Tuning an antibody against a Moraxella transcriptional regulator

The starting design is an antibody Fv that sits across a loop and neighbouring helices of a Moraxella transcriptional regulator. Every structure and outcome here is computed, and none has been confirmed by experiment.

Target: MSQRKAIFDYLMTGQTLDNQKAYKLFNMFCLPQRVSDLRLIYGIPVQSCLINLPNGKRFSSYWLERDYIAKVKAGEIESVWGANLATP

Starting design: VH: EVQLVESGGGLVQPGGSLRLSCAASGFTFSDIIMNWVRQAPGKGLEWVANIHVDDDDKYYVDSVRGRFTISRDNAKNSLYLQMNSLRAEDTAVYYCARNFRGKGHPQLRVFGYWGQGTLVTVSS VL: DIQMTQSPSTLSASVGDRVTITCRASQSIFKFLAWYQQKPRKAPKLLIYKASNLQSGVPSRFSGSGSGTEFTLTISSLQPDDFATYYCQQHRGLPLTFGGGTKVEIK

Predicted starting complex, target first:
Amino acid sequence: MSQRKAIFDYLMTGQTLDNQKAYKLFNMFCLPQRVSDLRLIYGIPVQSCLINLPNGKRFSSYWLERDYIAKVKAGEIESVWGANLATP
Amino acid sequence: EVQLVESGGGLVQPGGSLRLSCAASGFTFSDIIMNWVRQAPGKGLEWVANIHVDDDDKYYVDSVRGRFTISRDNAKNSLYLQMNSLRAEDTAVYYCARNFRGKGHPQLRVFGYWGQGTLVTVSS
Amino acid sequence: DIQMTQSPSTLSASVGDRVTITCRASQSIFKFLAWYQQKPRKAPKLLIYKASNLQSGVPSRFSGSGSGTEFTLTISSLQPDDFATYYCQQHRGLPLTFGGGTKVEIK
Repeated sequence: MSQRKAIFDYLMTGQTLDNQKAYKLFNMFCLPQRVSDLRLIYGIPVQSCLINLPNGKRFSSYWLERDYIAKVKAGEIESVWGANLATP
Repeated sequence: EVQLVESGGGLVQPGGSLRLSCAASGFTFSDIIMNWVRQAPGKGLEWVANIHVDDDDKYYVDSVRGRFTISRDNAKNSLYLQMNSLRAEDTAVYYCARNFRGKGHPQLRVFGYWGQGTLVTVSS
Repeated sequence: DIQMTQSPSTLSASVGDRVTITCRASQSIFKFLAWYQQKPRKAPKLLIYKASNLQSGVPSRFSGSGSGTEFTLTISSLQPDDFATYYCQQHRGLPLTFGGGTKVEIK
């Protein structure tokens, strides 16, 4: 399974993803680059925001909008990996 | 100008092997999902396989799974189809095709550009 | 797999005729249907995608409609260049599948 597909499948669950989760779940070190791939190569509208912690540290959080997820599942938007959506 | 040029077709005996190539030019090859589509003489079109931009994303029609291997070399702008254990029903013109890149949805599973095709004949 | 049934298999028409070709899917494909034109010994040419979107450079006499399981390709006034075989293709899911084709012949 490609890193890009793994991230997409995770985001389609409605959960947020950050570097720490990506490392724990997928042994992935380059989440921002993979998100850029999803946006630019596949046209997937991954949302992001910068989270500022009280201790001054910062990290990016990534997600898909619920409306987008619903449209993919309903067949209004063609998913590049839509093979999983083509079952009877 | 987008160009796709297939090669490697020919006559082969059942059980034999062939390797098809598709040379691509005129677009950024590494960003595009590539496909093989075949057409038996006098028959309709059949999608055979595709490969995404990641080596782990390959998909096949059931009739060729385990016998055919799609691959790509982005440095050479080339798409390949390794065909093993060939059968008479594999006789067809094989087309190289790329996914359509639409505005707002960069890749649809439709084929805006096709090569000229290369004929594979499996006959004893 | 999603089976595509195309009708008619052959159609005789004259220049100027309105031509309609039908494609039926075995299950809902929403609007994910494409139409292709193919001339002898040539690769298919994309005409329409997502049921009704006309590909760049395709004459406006071609149009597509439908959703769900029933789709049509219409040529409003047949021209000499339009005598060819037409295929529909669902792009909803893998394996991608095509209709059996409709050959449009001169009457």

Numbering runs sequentially along each chain. Heavy CDR-H2 meets the target's Ser2, Arg4, Ile41, Val80 and Trp81, while CDR-H3 reaches Ile41, Glu78 and Ser79. The light chain lies along the target from Ala74 to Glu78 and touches Leu85. Each mutant is built on the incumbent, the best design so far, and compared with it.

Does light p.Phe32Tyr make the antibody a weaker binder? No, predicted binding is about the same, so the incumbent stays. In CDR-L1, Phe32 rests on the target's Gly75, Ile77 and Glu78. Tyrosine packs against Glu76, Ile77 and Glu78 and hydrogen-bonds to their backbone, perhaps only repaying the cost of taking its hydroxyl out of water.

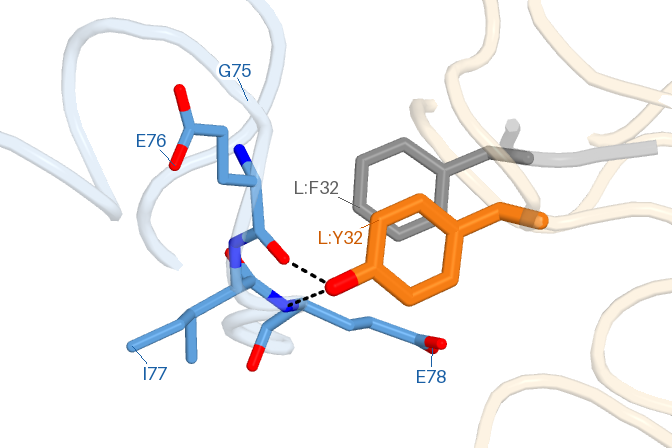
Light p.Phe32Tyr beside target Gly75 to Glu78, with the old side chain gray, the new one orange and target residues blue. These views use one predicted model apiece and draw its polar contacts as dashes; the discussion ignores those that don't recur across predictions.

Does heavy p.Arg109Lys make it bind better? Yes, predicted binding goes up, and this mutant becomes the incumbent. Lysine keeps this CDR-H3 position's salt bridge and backbone hydrogen bond with target Glu78, plus its bond to the Ser79 backbone. It also packs against Glu78, suggesting that the slimmer cation fits more closely.

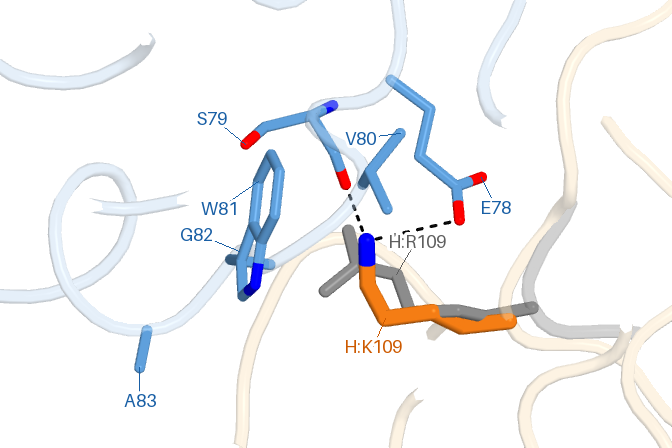
Heavy p.Arg109Lys with target Glu78 to Ala83.

Would heavy p.Asp57Asn strengthen the grip? No, the modelled grip is far weaker. Asp57, in CDR-H2, hydrogen-bonds to and packs against target Ser2 and Trp81, whereas asparagine keeps only the Ser2 bond. The two side chains are nearly the same size, which points to the carboxylate as the important feature.

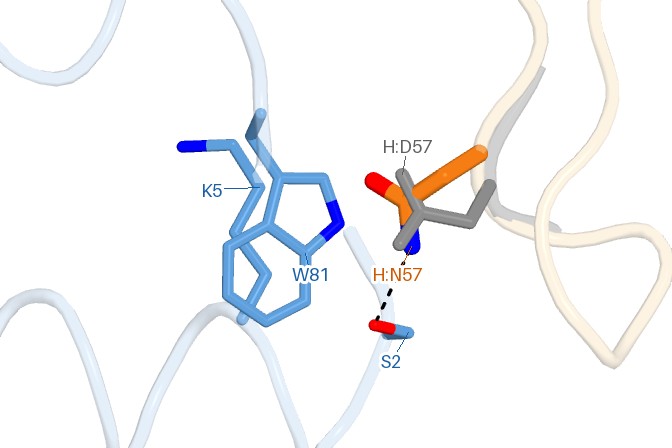
Heavy p.Asp57Asn with target Ser2, Lys5 and Trp81.

Does light p.Leu94Phe reduce the hold on the target? No, the predicted hold is essentially unaffected, and leucine stays. Leu94, in CDR-L3, only grazes target Trp81, Gly82 and Ala83. Phenylalanine packs against Trp81 and forms a main-chain hydrogen bond with Ala83, but these contacts bring no clear gain.

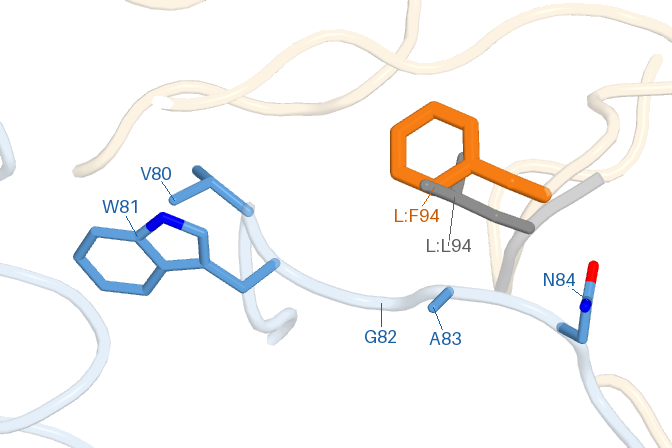
Light p.Leu94Phe with target Val80 to Asn84.

If heavy p.Asp57Leu were the only change, would binding remain the same? No, it is predicted to fall sharply. The complex cannot be modelled with confidence, so leucine's contacts are unknown. Its hydrocarbon side chain cannot replace aspartate's hydrogen bonds to target Ser2 and Trp81, a plausible cause.

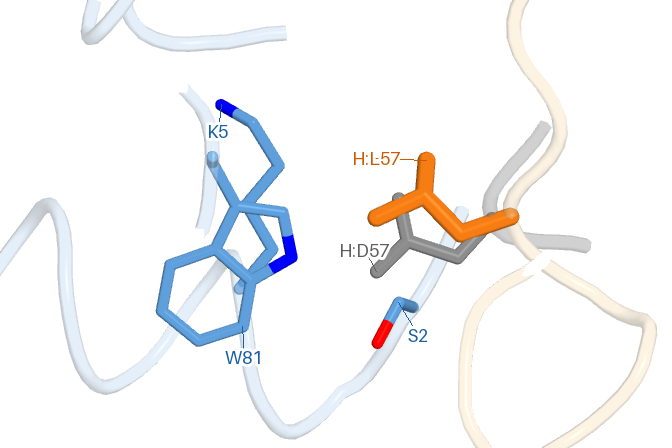
Heavy p.Asp57Leu with target Ser2, Lys5 and Trp81.

Is binding impaired by light p.Leu94Tyr? Not at all; predicted binding is enhanced, and Tyr94 joins the incumbent. The ring packs against target Trp81, which leucine merely brushed, although heavy His52 loses its hydrogen bond to that tryptophan. Phenylalanine packs there too without benefit, so the hydroxyl probably matters, though the contacts do not show how.

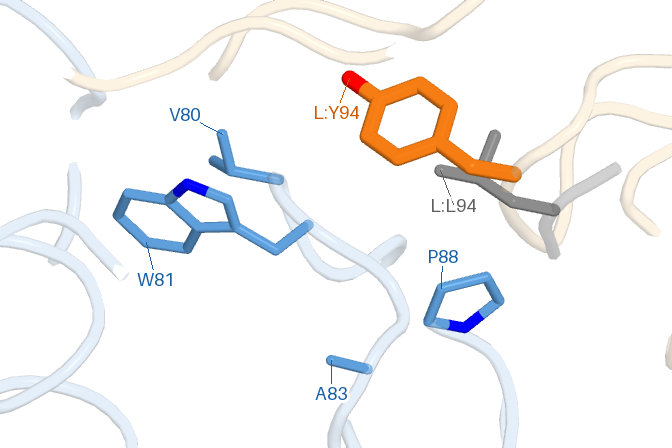
Light p.Leu94Tyr with target Val80, Trp81, Ala83 and Pro88.

Does light p.Tyr94Asn make it a weaker binder? Yes, it is predicted to be weaker. The short amide hardly reaches target Trp81. Heavy His52 regains its Trp81 bond and packs on Val80, while heavy Ile33 leaves Tyr42. Polarity without the ring seems insufficient here.

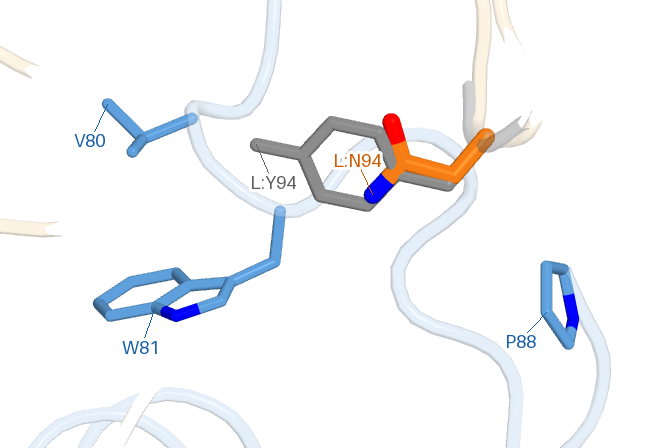
Light p.Tyr94Asn with target Val80, Trp81 and Pro88.

Does light p.His91Tyr/p.Tyr94Gln make it bind better? No, predicted binding is far worse. His91, in CDR-L3, both packs against and hydrogen-bonds to target Glu78, but tyrosine only packs. Gln94 trades packing on Trp81 for a main-chain bond with Ala83. The antibody also shifts on the target, and the blame cannot be divided between the substitutions.

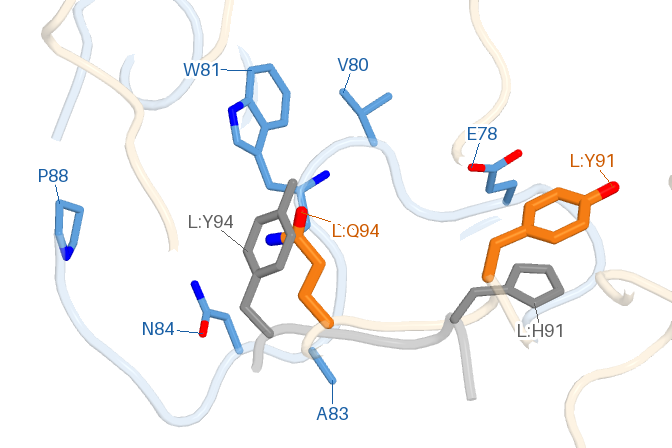
Light p.His91Tyr/p.Tyr94Gln with target Glu78, Val80, Trp81 and Ala83.

Would heavy p.Asp57Phe/light p.Lys31Ser strengthen the grip? No, the computed grip weakens greatly. Phe57 lies against target Ser2, Lys5 and Trp81 but makes neither of aspartate's hydrogen bonds, and heavy Tyr59 and Ile33 lose their packing on Trp81 and Tyr42, respectively. Neither residue at light 31 makes lasting contact, so position 57 is the likelier cause, though this mutant cannot prove it.

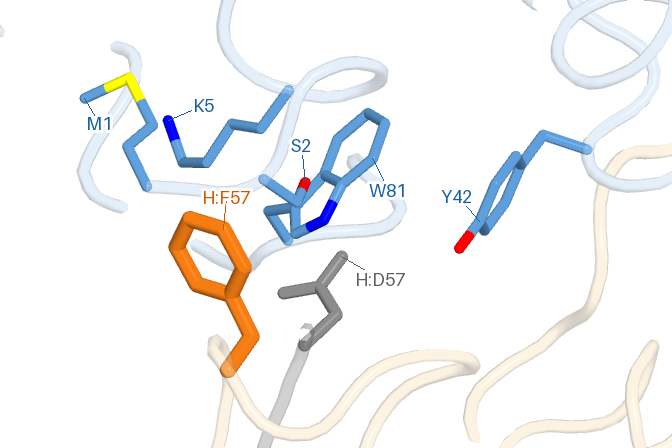
Heavy p.Asp57Phe with target Ser2, Lys5, Tyr42 and Trp81.

Does light p.Phe30Ile/p.Tyr94Leu reduce the hold? Yes, the predicted hold is much reduced. Phe30, in CDR-L1, spans target Ala74, Gly75 and Leu85, while isoleucine reaches only Gly75. Leu94 goes back to skimming Trp81 and Gly82. Reversing an earlier gain probably contributes, alongside the lost coverage at position 30.

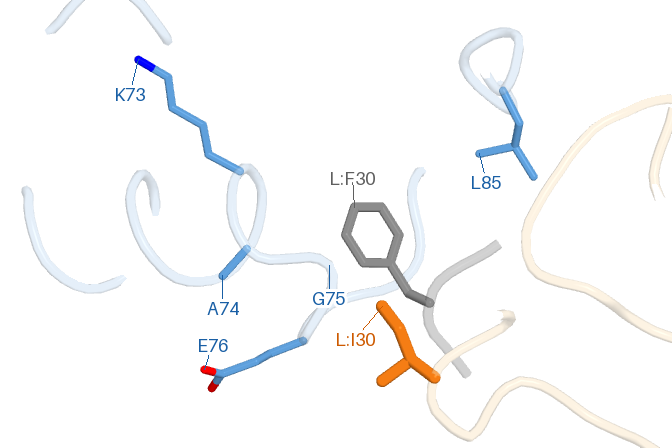
Light p.Phe30Ile with target Lys73 to Glu76 and Leu85.

If light p.His91Asn were the only change, would binding remain the same? No, it is expected to drop steeply. Asparagine still hydrogen-bonds to target Glu78 but no longer packs against it, and extra contacts from heavy His52 and Asp57 do not compensate. Tyrosine kept only the packing and asparagine keeps only the bond, so histidine may suit this spot by supplying both.

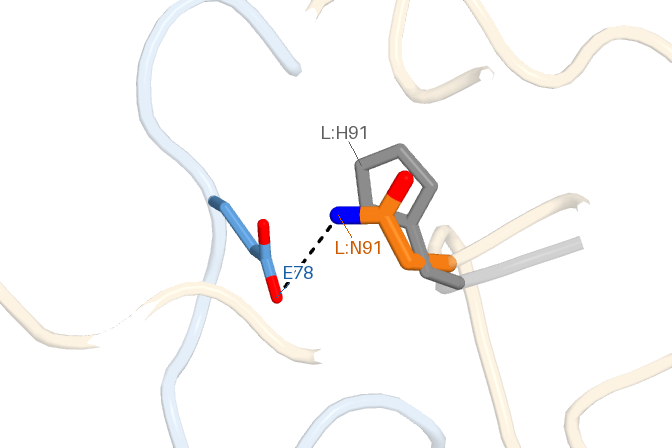
Light p.His91Asn with target Glu78.

Is binding impaired by heavy p.Val53Leu/light p.His91Asn? Yes, severely in the prediction. In CDR-H2, Leu53 keeps valine's packing on target Arg4 and Ile41 and adds Tyr42, which heavy Ile33 loses. Asn91 again bonds to Glu78 without packing. That substitution is very costly alone, so leucine offers no rescue and its own effect remains unclear.

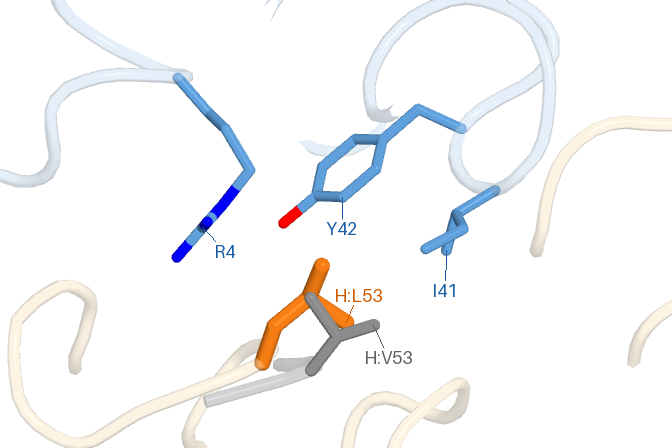
Heavy p.Val53Leu with target Arg4, Ile41 and Tyr42.

Does light p.Phe32His make it a weaker binder? Yes, modelled binding is weaker. Histidine hydrogen-bonds to the target's Gly75 backbone and still rests on Glu78, but gives up packing on Gly75 and Ile77. Since tyrosine is tolerated, a six-membered ring covering Ile77 appears more valuable than an added hydrogen bond.

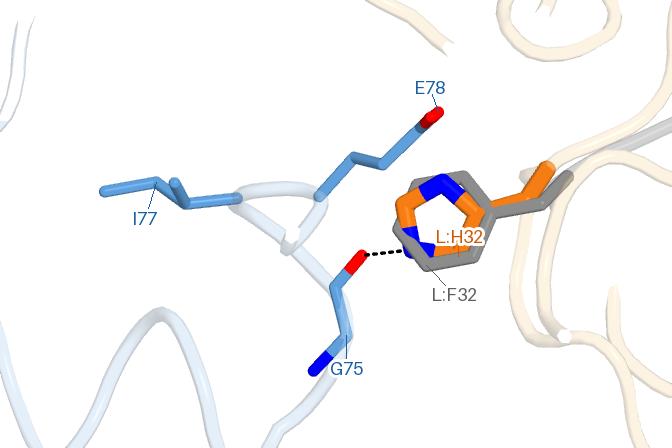
Light p.Phe32His with target Gly75, Ile77 and Glu78.

Does light p.Phe30Ile alone make it bind better? No, it is predicted to bind worse. Isoleucine keeps target Gly75 and loses Ala74 and Leu85, probably because it lacks the ring's reach. The drop is smaller than when it came with p.Tyr94Leu, consistent with both substitutions costing something in that mutant.

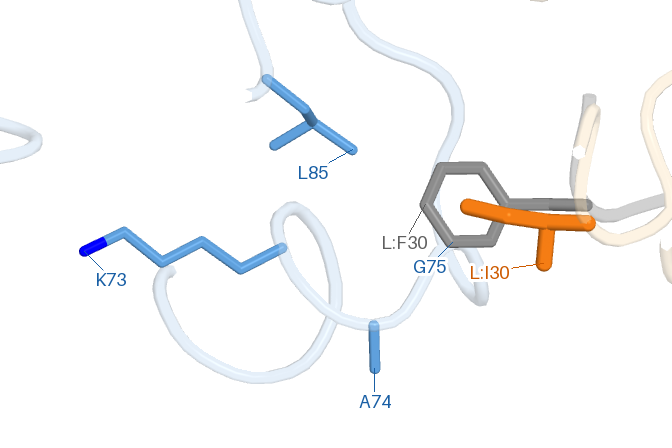
Light p.Phe30Ile with target Lys73, Ala74, Gly75 and Leu85.

Would heavy p.Gly104Arg/p.Pro106Arg strengthen the grip? Yes, it strengthens predicted binding, and both substitutions enter the incumbent. In CDR-H3, Gly104 has no stable contact and Pro106 only brushes target Tyr42 and Gly43. Now Arg104 grazes Gly43 and Arg106 packs against Ile77. Heavy His105 also gains packing on Leu40, and Lys109 bonds to the Val80 backbone. Neither arginine forms a salt bridge, so the loop may simply settle better, and neither can be credited alone.

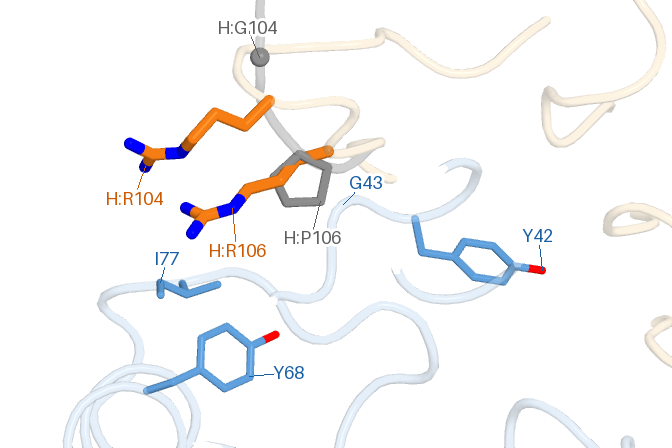
Heavy p.Gly104Arg/p.Pro106Arg with target Tyr42, Gly43, Tyr68 and Ile77.

Does light p.Phe32His reduce the hold of this new incumbent? Yes, the predicted hold is greatly reduced. Histidine again swaps packing on target Gly75 and Ile77 for a bond to the Gly75 backbone. The newly gained contacts of heavy His105 and Lys109 vanish too, which may explain the larger penalty this time.

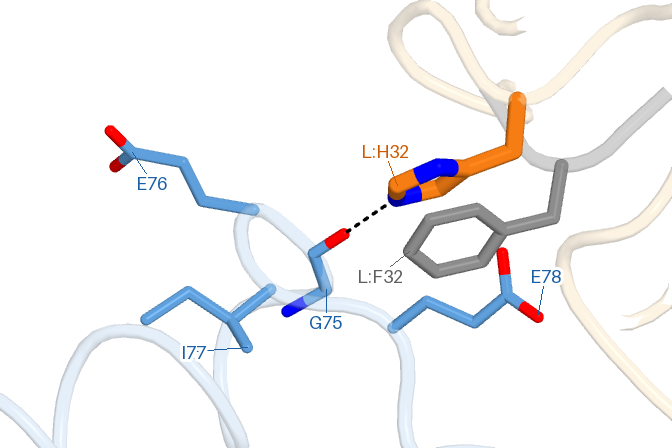
Light p.Phe32His with target Gly75 to Glu78.

If light p.Arg92Phe/p.Tyr94Arg were the only difference, would binding remain the same? No, the prediction shows a large decrease. Arg92, in CDR-L3, only skims target Ser79, Gly82 and Leu85, whereas phenylalanine packs against Ala83 and bonds to it through the main chain. Arg94 hydrogen-bonds to the Trp81 backbone in place of packing on that residue, and heavy Lys109 loses its Val80 bond. Losing Tyr94 fits earlier results, but the two effects are not separated.

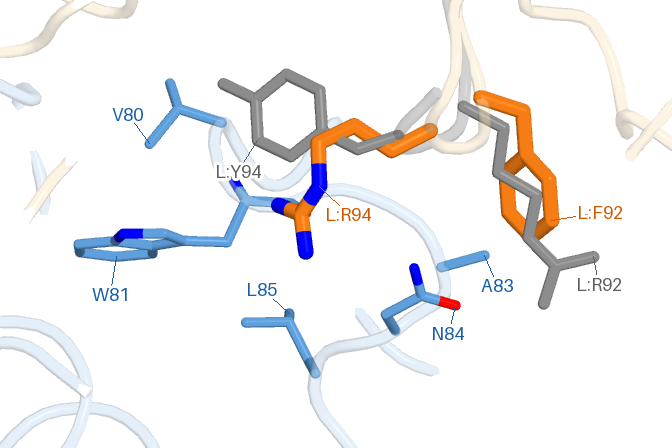
Light p.Arg92Phe/p.Tyr94Arg with target Val80, Trp81, Ala83 and Leu85.

The best design overall carries heavy p.Gly104Arg/p.Pro106Arg/p.Arg109Lys and light p.Leu94Tyr. Its interface is confidently modelled, and it is predicted to bind far better than the start.

Final design: VH: EVQLVESGGGLVQPGGSLRLSCAASGFTFSDIIMNWVRQAPGKGLEWVANIHVDDDDKYYVDSVRGRFTISRDNAKNSLYLQMNSLRAEDTAVYYCARNFRGKRHRQLKVFGYWGQGTLVTVSS VL: DIQMTQSPSTLSASVGDRVTITCRASQSIFKFLAWYQQKPRKAPKLLIYKASNLQSGVPSRFSGSGSGTEFTLTISSLQPDDFATYYCQQHRGYPLTFGGGTKVEIK

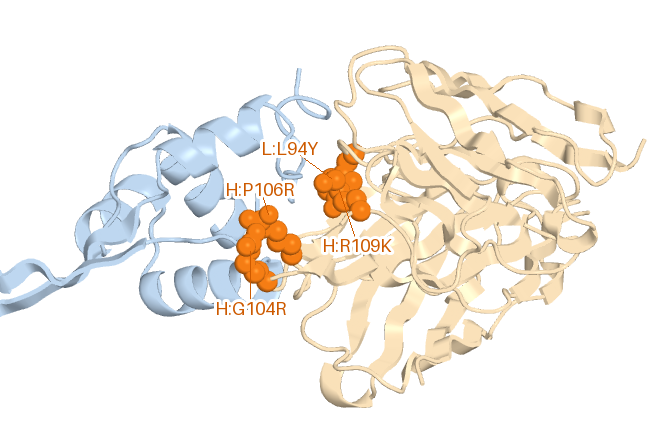
The final complex, with the target pale blue, the antibody pale orange and side chains that differ from the start as orange spheres.

The predictions favor a binder that grips the target's loop at Glu78 and Trp81. Glu78 is best served by lysine at heavy 109 and histidine at light 91. Trp81 suits tyrosine at light 94 and aspartate at heavy 57, which also bonds to Ser2. The stretch from Ala74 to Ile77 favors broad rings, with phenylalanine at light 30 and phenylalanine or tyrosine at light 32. The arginines at heavy 104 and 106 are favored as a pair. Heavy Asp54's salt bridge with Arg4 and the heavy chain's contacts with Leu40, Ile41 and Tyr42 complete the interface, though their individual worth is untested.

The predictions disfavor neutral replacements for heavy Asp57, smaller side chains at light 30, 32 and 94, and replacements for light His91 that keep only its bond or only its packing. On this target, a new backbone hydrogen bond is not expected to make up for lost aromatic packing.